Mutating a nanobody against the UPF0235 protein F4X72_07225

The starting design is a nanobody that sits against strands and an adjoining loop of its target, UPF0235 protein F4X72_07225 from a Dehalococcoidia bacterium.

Target sequence: MPTATIEILVQPKASRDRVVTQGGAIKVYVTAVPEKGRANKAVVEVVVRRLGVPKGTVSIVSGERSRMKLLAIEGLSEVEVRRRLGE

Starting nanobody: QVQLQESGGGLVQPGGSLRLSCAASGFTINDYSGRWYRQAPGEEREFVAFIFQNSNITNYADSVKGRFTISRDNGKNTLYLQMNSLKPEDTAVYFCVARNEYNNVSWGQGTQVTVSS

Folding the sequences together gives this model.
């Protein structure tokens, strides 16, 4: 059963939630403020929704206090993650 | 000036080993995630190995798992790719890449690895 390990770059306090790819980077925008874990929680929720995966399958495995975070996504390969993101 | 410089490529027989080095200057490699990519003639560039910033968390392409190891030596400000049990299909130009949290990306120029009888 595959588990993707995906590096993301987070932008909190954005005007809207979204996930984009740019130059090979996966950027996650969340409206939440970067306080008391709110941005981290929003990041997980946005990624779950964007990829259409069960809520409990996405976790932050490193970089909890950094804009650069490492996510684990159970049930998908990295190739499949990028395909669902539109390339 | 921020740059990465690869070395360690060459010609090796199947089953052999090589260690690629990627020396960083102008920035601290540990503050960046590190990657190796490779590109064979006529093919698209392929992910090989990854090491996350400020950690020893790594990931590998399925085709190299168990044979290749990415590592970092912060004292020498250098990324490494140890390649064991080399196969002809590993023949490619190997590129080192570093990325930080502000999406600043540095690429090396590439080093040729040829695995052939």
């Amino acid at each position: 059963m595959p588990t993707a390990t995906i590096e993301i770059l987070v932008q909190p306090k954005a005007s809207r939630d979204r996930v984009v790819t740019q130059g090979g980077a996966i950027k996650v925008y969340v409206t939440a403020v970067p306080e008391k874990g709110r941005a981290n929680k929003a990041v997980v929720e946005v990624v779950v929704r964007r990829l259409g995966v069960p809520k409990g399958t996405v976790s932050i495995v490193s970089g909890e206090r950094s804009r650069m975070k490492l996510l684990a996504i159970e049930g998908l390969s990295e190739v499949e993650v990028r395909r669902r993101l539109g390339e | 000036q921020v740059q990465l410089q690869e070395s360690g490529g060459g010609l090796v027989q199947p089953g052999g080993s090589l260690r690629l080095s990627c020396a960083a200057s102008g920035f601290t490699i540990n503050d960046y995630s590190g990657r190796w990519y490779r590109q064979a003639p006529g093919e698209e560039r392929e992910f090989v190995a990854f090491i996350f910033q400020n950690s020893n968390i790594t990931n590998y392409a399925d085709s190299v798992k168990g044979r290749f190891t990415i590592s970092r030596d912060n004292g020498k400000n250098t990324l490494y790719l140890q390649m064991n049990s080399l196969k002809p299909e590993d023949t490619a130009v190997y590129f080192c890449v570093a990325r930080n949290e502000y999406n600043n990306v540095s690429w090396g120029q590439g080093t040729q690895v040829t695995v052939s009888s």

The nanobody's CDR1 loop meets target Glu7, CDR2 covers target Met68 and Leu70, and CDR3 reaches target Leu9, Ser66 and Arg67. Numbering is sequential along each chain, with no antibody scheme. Nothing here is measured: every structure and outcome is a computed prediction. Each candidate mutates the template, the best nanobody so far, and replaces it only by doing better.

1. Q: Can I order phenylalanine 52 to tyrosine without risking binding? A: No, predicted binding drops. In CDR2, Phe52 lies against target Ser62, Met68, Lys69 and Leu70. The candidate cannot be placed reliably, suggesting that this patch accommodates an added hydroxyl poorly.

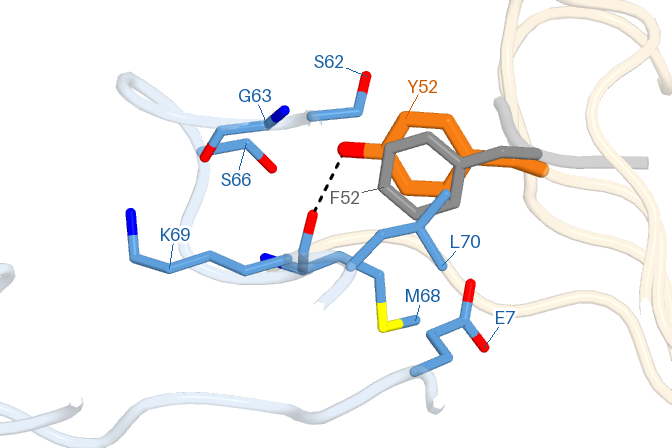
Phenylalanine 52 (gray) to tyrosine (orange), with target residues in blue, including Ser62, Met68, Lys69 and Leu70. In every panel, a dashed line is a polar contact in that particular model; only those that persist from model to model count as bonds in the text.

2. Q: Suppose the template acquires phenylalanine 52 to glutamine and glutamine 53 to tyrosine: which way does binding move? A: Downward, by prediction. These CDR2 mutations remove both the Phe52 ring and the Gln53 amide, which hydrogen-bonds to target Ser66 and the Met68 backbone. No dependable arrangement emerges, and either could be responsible.

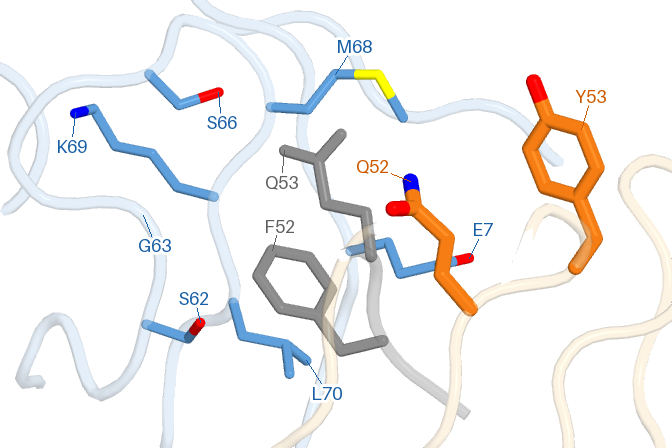
Phenylalanine 52 to glutamine and glutamine 53 to tyrosine, near target Ser66, Met68 and Leu70.

3. Q: Claim: serine 33 to asparagine with glutamate 101 to tyrosine beats the template. Agree or disagree? A: Disagree; modelled binding is worse. Ser33 in CDR1 hydrogen-bonds to target Glu7, and Glu101 in CDR3 to target Serine 66 and the Arg67 backbone. Larger replacements may disrupt either site, though their placement is uncertain.

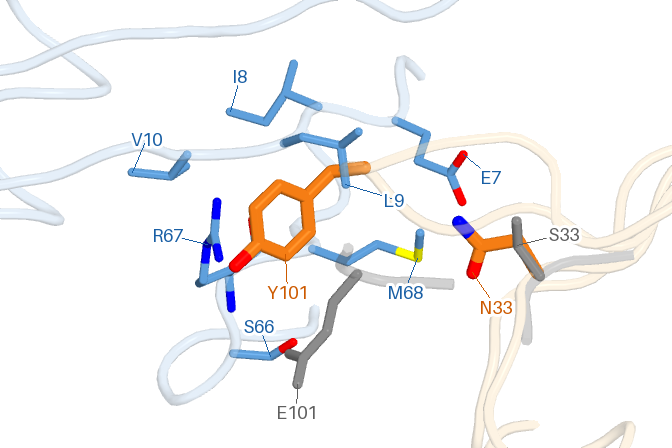
Serine 33 to asparagine and glutamate 101 to tyrosine, overlaid on the earlier pose near target Glu7, Ser66 and Arg67.

4. Q: Tighter or looser after phenylalanine 52 to leucine and glutamine 53 to valine? A: Looser, as computed. The complex is poorly defined. Both replacements are hydrophobic, but they may cover target Met68 less fully than the original pair; their effects cannot be separated.

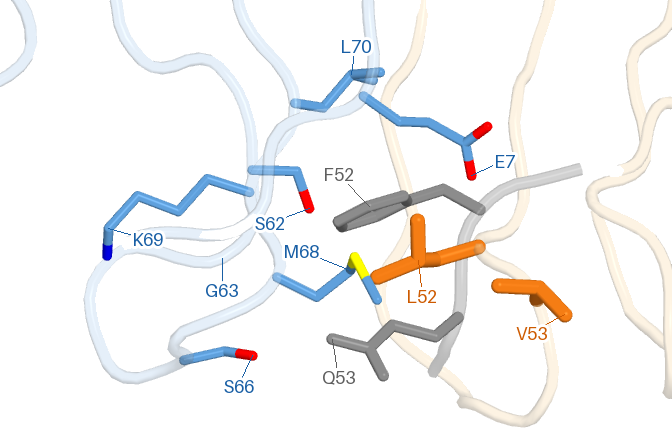
Phenylalanine 52 to leucine and glutamine 53 to valine, near target Ser66, Met68 and Leu70.

5. Q: Does the asparagine 103 to aspartate candidate hold the target as well as before? A: Yes, and it is predicted to hold better. This CDR3 position keeps its contact with target Leu9 and gains a salt bridge to target Lys27. Adding a complementary charge without changing shape probably explains the gain. This becomes the template.

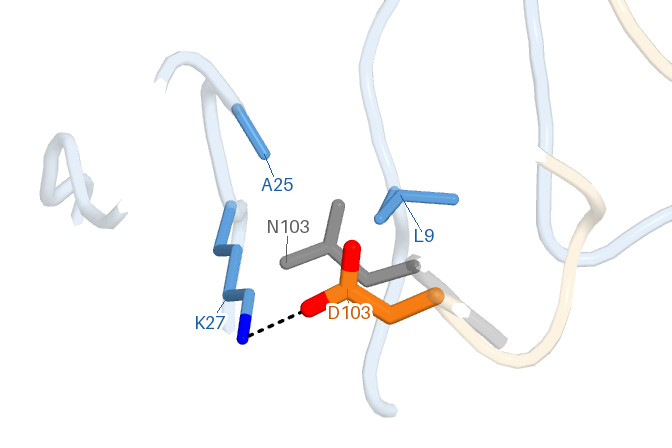
Asparagine 103 to aspartate, near target Leu9, Ala25 and Lys27.

6. Q: Can I order isoleucine 57 to asparagine without losing binding? A: No, binding is expected to fall. Either CDR2 residue touches target Leu70, but a polar amide is presumably a poorer partner for leucine. Binder Glu101 also stops packing against target Arg67.

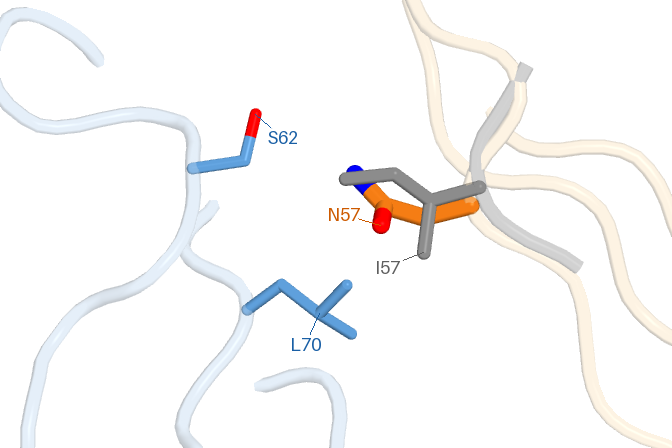
Isoleucine 57 to asparagine, near target Ser62 and Leu70.

7. Q: If the template acquires glutamine 53 to methionine, where does binding go? A: Upward, in the prediction. The position gives up its hydrogen bonds to target Ser66 and the Met68 backbone while still resting against Met68. Flexible, nonpolar methionine may suit that surface and cost less to remove from water. The mutation is carried forward.

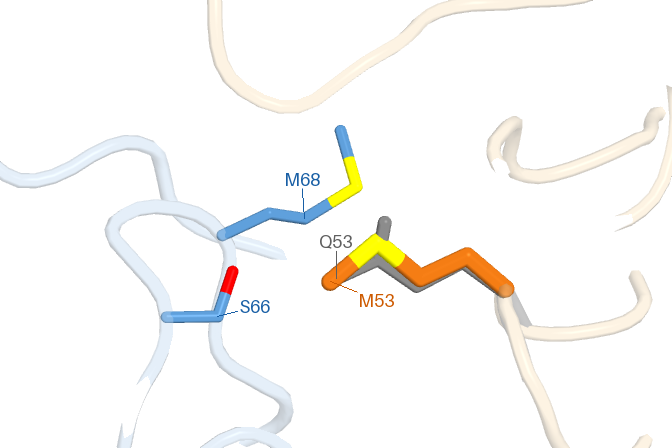
Glutamine 53 to methionine, near target Ser66 and Met68.

8. Q: Claim: phenylalanine 52 to serine improves on the template. Agree or disagree? A: Disagree; predicted binding is far worse. The template's ring spans target Glu7, Ser62, Met68, Lys69 and Leu70. Serine is probably too small to fill that space, and no convincing complex results.

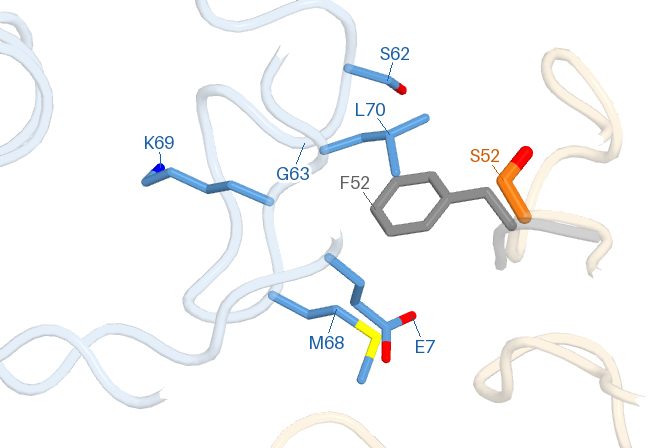
Phenylalanine 52 to serine, overlaid on the earlier pose near target Ser62, Met68 and Leu70.

9. Q: Tighter or looser after serine 33 to glycine and asparagine 59 to valine? A: Much looser, as modelled. The docking becomes uncertain. Glycine cannot supply serine's hydrogen bond to target Glu7, whereas Asn59 in CDR2 only grazes target Thr5 and Glu78. That casts suspicion on the glycine without isolating it.

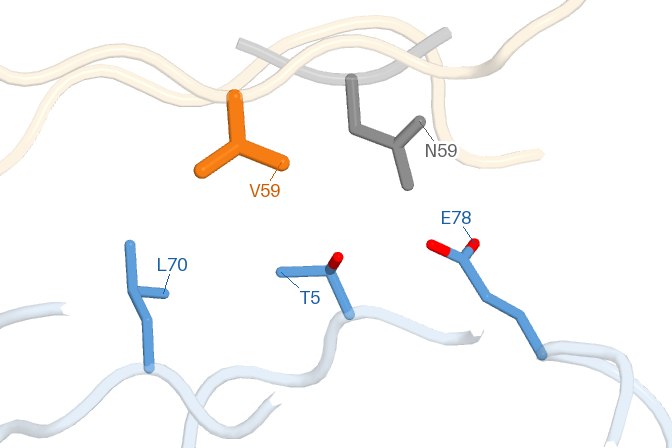
Asparagine 59 to valine, near target Thr5, Leu70 and Glu78.

10. Q: Does the tyrosine 102 to threonine candidate hold on as well as the template? A: No, its predicted hold is weaker. Both CDR3 residues merely brush target Arg67, but neighbouring binder Glu101 loses its hydrogen bond to that residue's backbone. Tyrosine may therefore help position the loop.

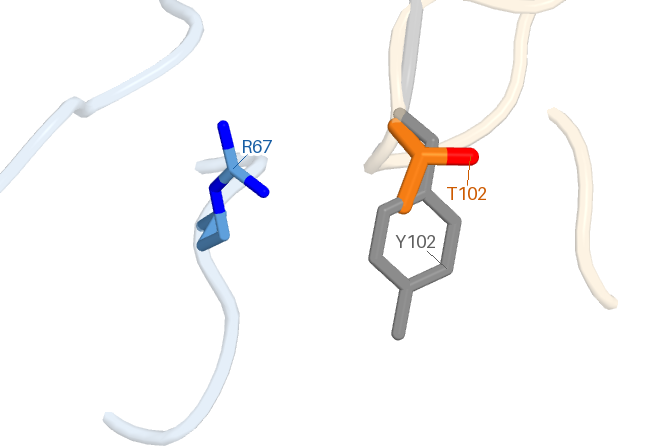
Tyrosine 102 to threonine, near target Arg67.

11. Q: Can I order phenylalanine 50 to valine without worrying about binding? A: No, computed binding drops sharply. Phe50 in CDR2 presses against target Glu7 and Leu70. Valine probably lacks the reach to bridge them, and the candidate has no reliable placement.

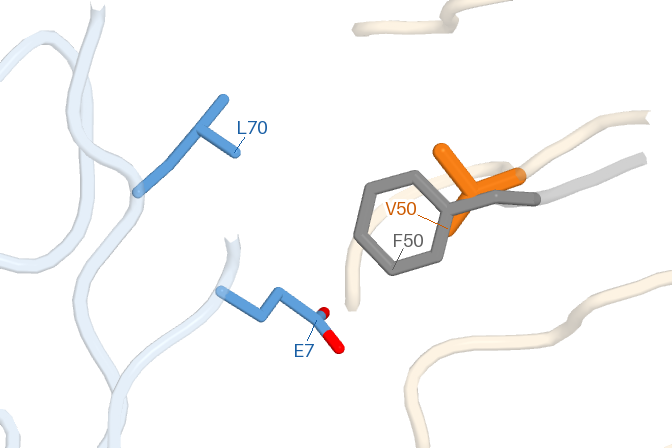
Phenylalanine 50 to valine, near target Glu7 and Leu70.

12. Q: Suppose the template acquires aspartate 103 to histidine: which way does binding move? A: Steeply downward, by prediction. Aspartate touches target Leu9 and pairs with target Lys27. Histidine is bulkier and lacks the negative charge, which may explain why no clear binding mode emerges.

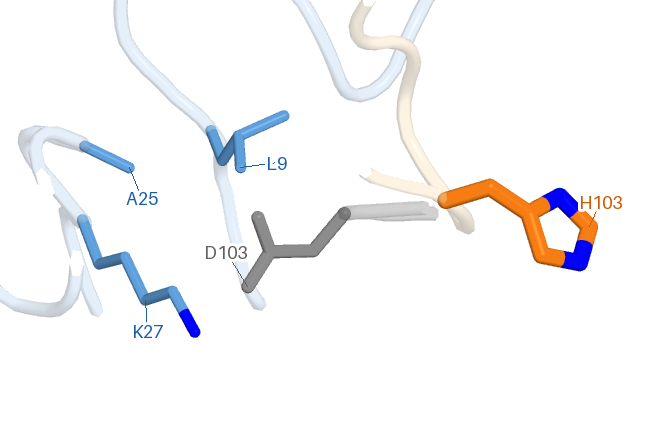
Aspartate 103 to histidine, overlaid on the earlier pose near target Leu9, Ala25 and Lys27.

13. Q: Claim: glycine 34 to leucine with asparagine 59 to threonine beats the template. Agree or disagree? A: Agree, modelled binding is better. Thr59 settles against target Thr5, which asparagine only skims, and binder Ser33 gains contact with target Met68. Position 34 in CDR1 has no consistent target contact before or after, so leucine might act by bracing the nanobody. Neither mutation can be credited alone; both enter the template.

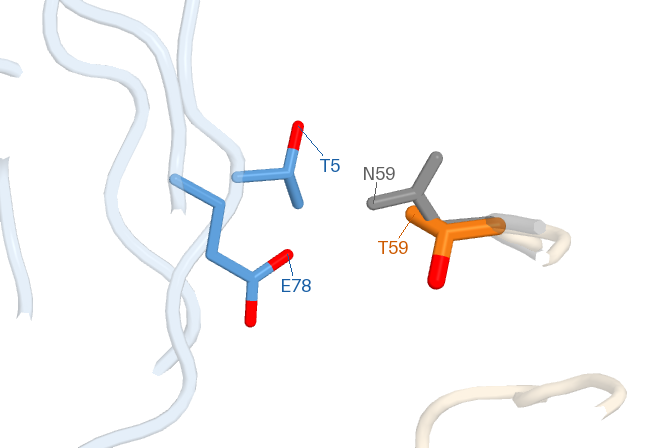
Asparagine 59 to threonine, near target Thr5 and Glu78.

14. Q: Tighter or looser after phenylalanine 50 to threonine and asparagine 100 to aspartate? A: Far looser, as computed. The fit is unresolved. Asn100 in CDR3 hardly reaches target Leu9 and Met68, so losing the ring against target Glu7 and Leu70 seems the likelier cause, although the new charge could contribute.

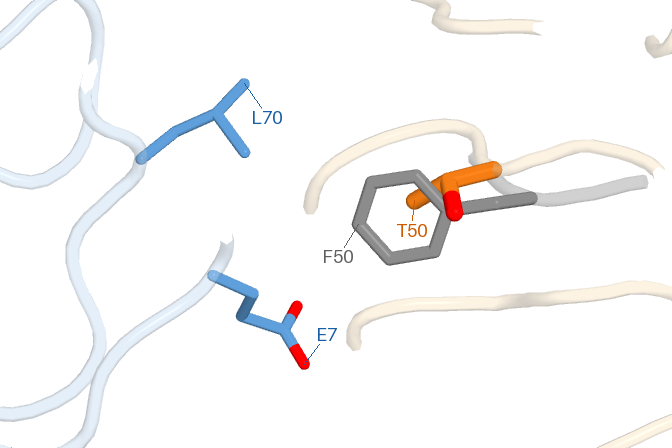
Phenylalanine 50 to threonine, near target Glu7 and Leu70.

15. Q: With isoleucine 57 to tyrosine and asparagine 100 to tyrosine, does the candidate hold on as well? A: No, its expected hold is much weaker. Large rings replace a compact contact with target Leu70 and a glancing one with target Leu9 and Met68. Either might crowd the interface, but the geometry is too uncertain to tell.

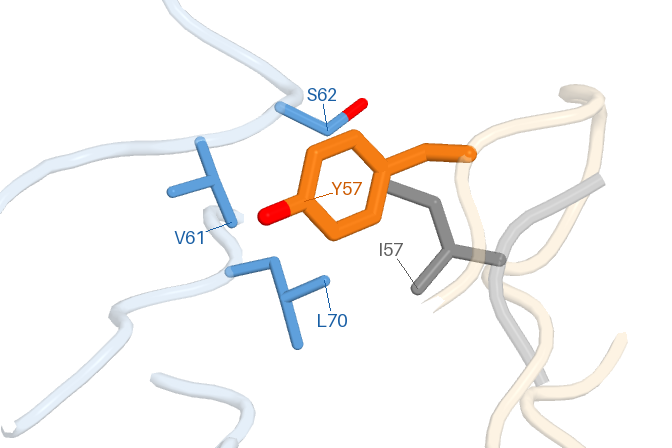
Isoleucine 57 to tyrosine, near target Val61, Ser62 and Leu70.

16. Q: Can I order serine 33 to arginine without risking binding? A: No, predicted binding falls greatly. Ser33 hydrogen-bonds to target Glu7 and nestles against target Met68. Arginine could in principle pair with the glutamate, yet no trustworthy complex appears, perhaps for lack of room.

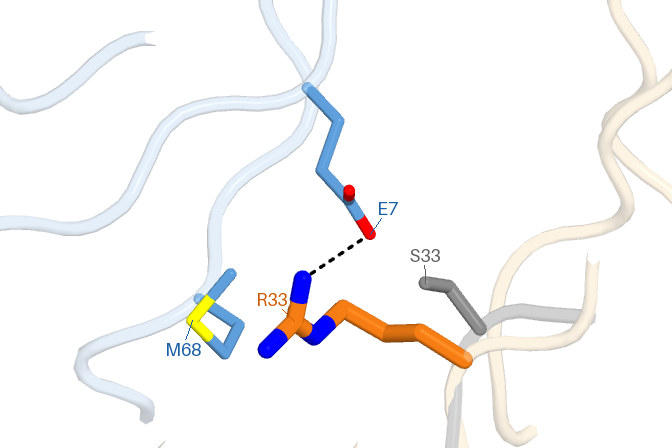
Serine 33 to arginine, near target Glu7 and Met68.

17. Q: If the template acquires serine 33 to glutamine, where does binding go? A: Far downward, as modelled. Glutamine is neutral and could hydrogen-bond to target Glu7, but the candidate finds no settled position. Size thus looks like a better explanation than charge at this site.

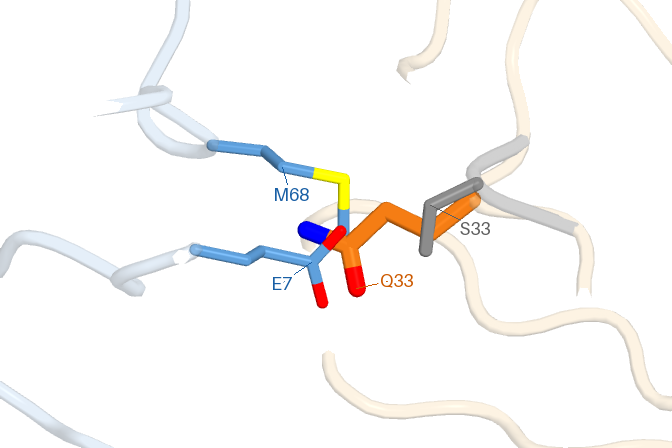
Serine 33 to glutamine, overlaid on the earlier pose near target Glu7 and Met68.

18. Q: Claim: phenylalanine 50 to leucine improves on the template. Agree or disagree? A: Disagree; computed binding is far worse. Leucine only grazes target Glu7 and Leu70, where phenylalanine makes full contact. Hydrophobicity is apparently insufficient without the ring's breadth.

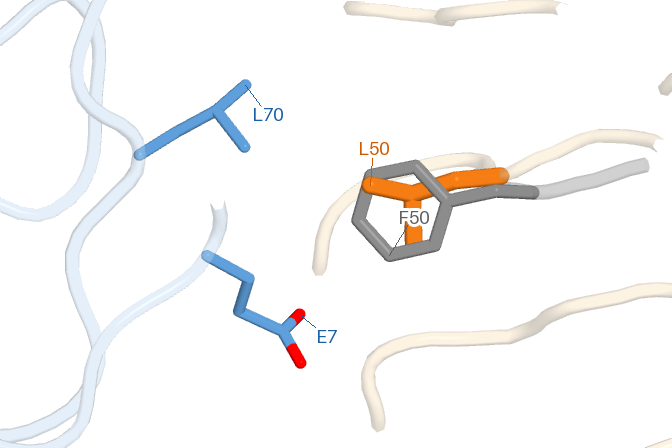
Phenylalanine 50 to leucine, near target Glu7 and Leu70.

19. Q: Tighter or looser after arginine 35 to isoleucine and isoleucine 57 to glycine? A: Much looser, by prediction. CDR1 loses its salt bridge to target Glu7, and position 57 its contact with target Leu70. The nanobody sits differently, with Ile35 against target Val61 and Gly57 brushing target Thr3 and Glu74. Either loss could drive the shift.

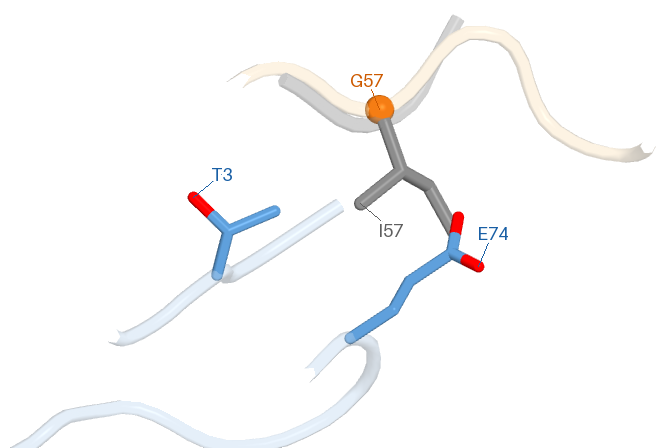
Isoleucine 57 to glycine near target Thr3 and Glu74, with the old binder overlaid on the new pose.

The best design is candidate 13, combining glycine 34 to leucine, glutamine 53 to methionine, asparagine 59 to threonine and asparagine 103 to aspartate. It is predicted to be far better than the start, with moderate confidence in its interface.

Final nanobody: QVQLQESGGGLVQPGGSLRLSCAASGFTINDYSLRWYRQAPGEEREFVAFIFMNSNITTYADSVKGRFTISRDNGKNTLYLQMNSLKPEDTAVYFCVARNEYDNVSWGQGTQVTVSS

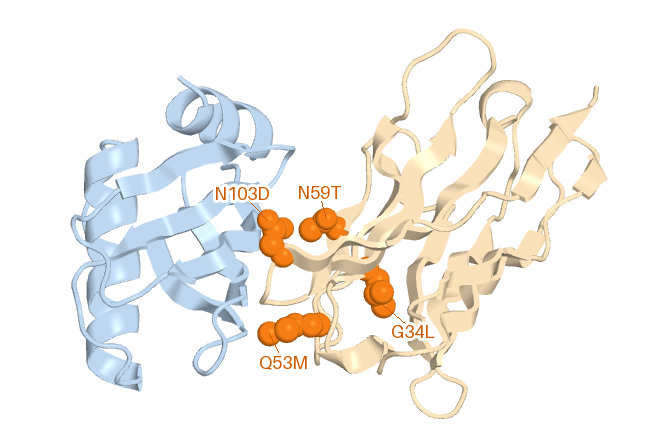
The final complex, target pale blue and binder pale orange, with side chains that differ from the start as orange spheres.

Against this target, the predictions favor a hydrophobic CDR2 over target Met68 and Leu70: phenylalanines at binder positions 50 and 52, methionine at 53 and isoleucine at 57. Around that core they favor matched polar groups, with small Ser33 and positive Arg35 facing target Glu7, Glu101 meeting the target's Ser66–Arg67 loop, and negative Asp103 pairing with target Lys27. They also favor keeping binder Tyr102 and the Leu34 and Thr59 pair. Support for binder Arg35 and Glu101 is less direct, since neither is mutated alone.

The predictions disfavor shrinking either phenylalanine, adding a hydroxyl to the ring at 52, enlarging residue 33, placing a polar amide at 57, or giving up the negative charge at 103.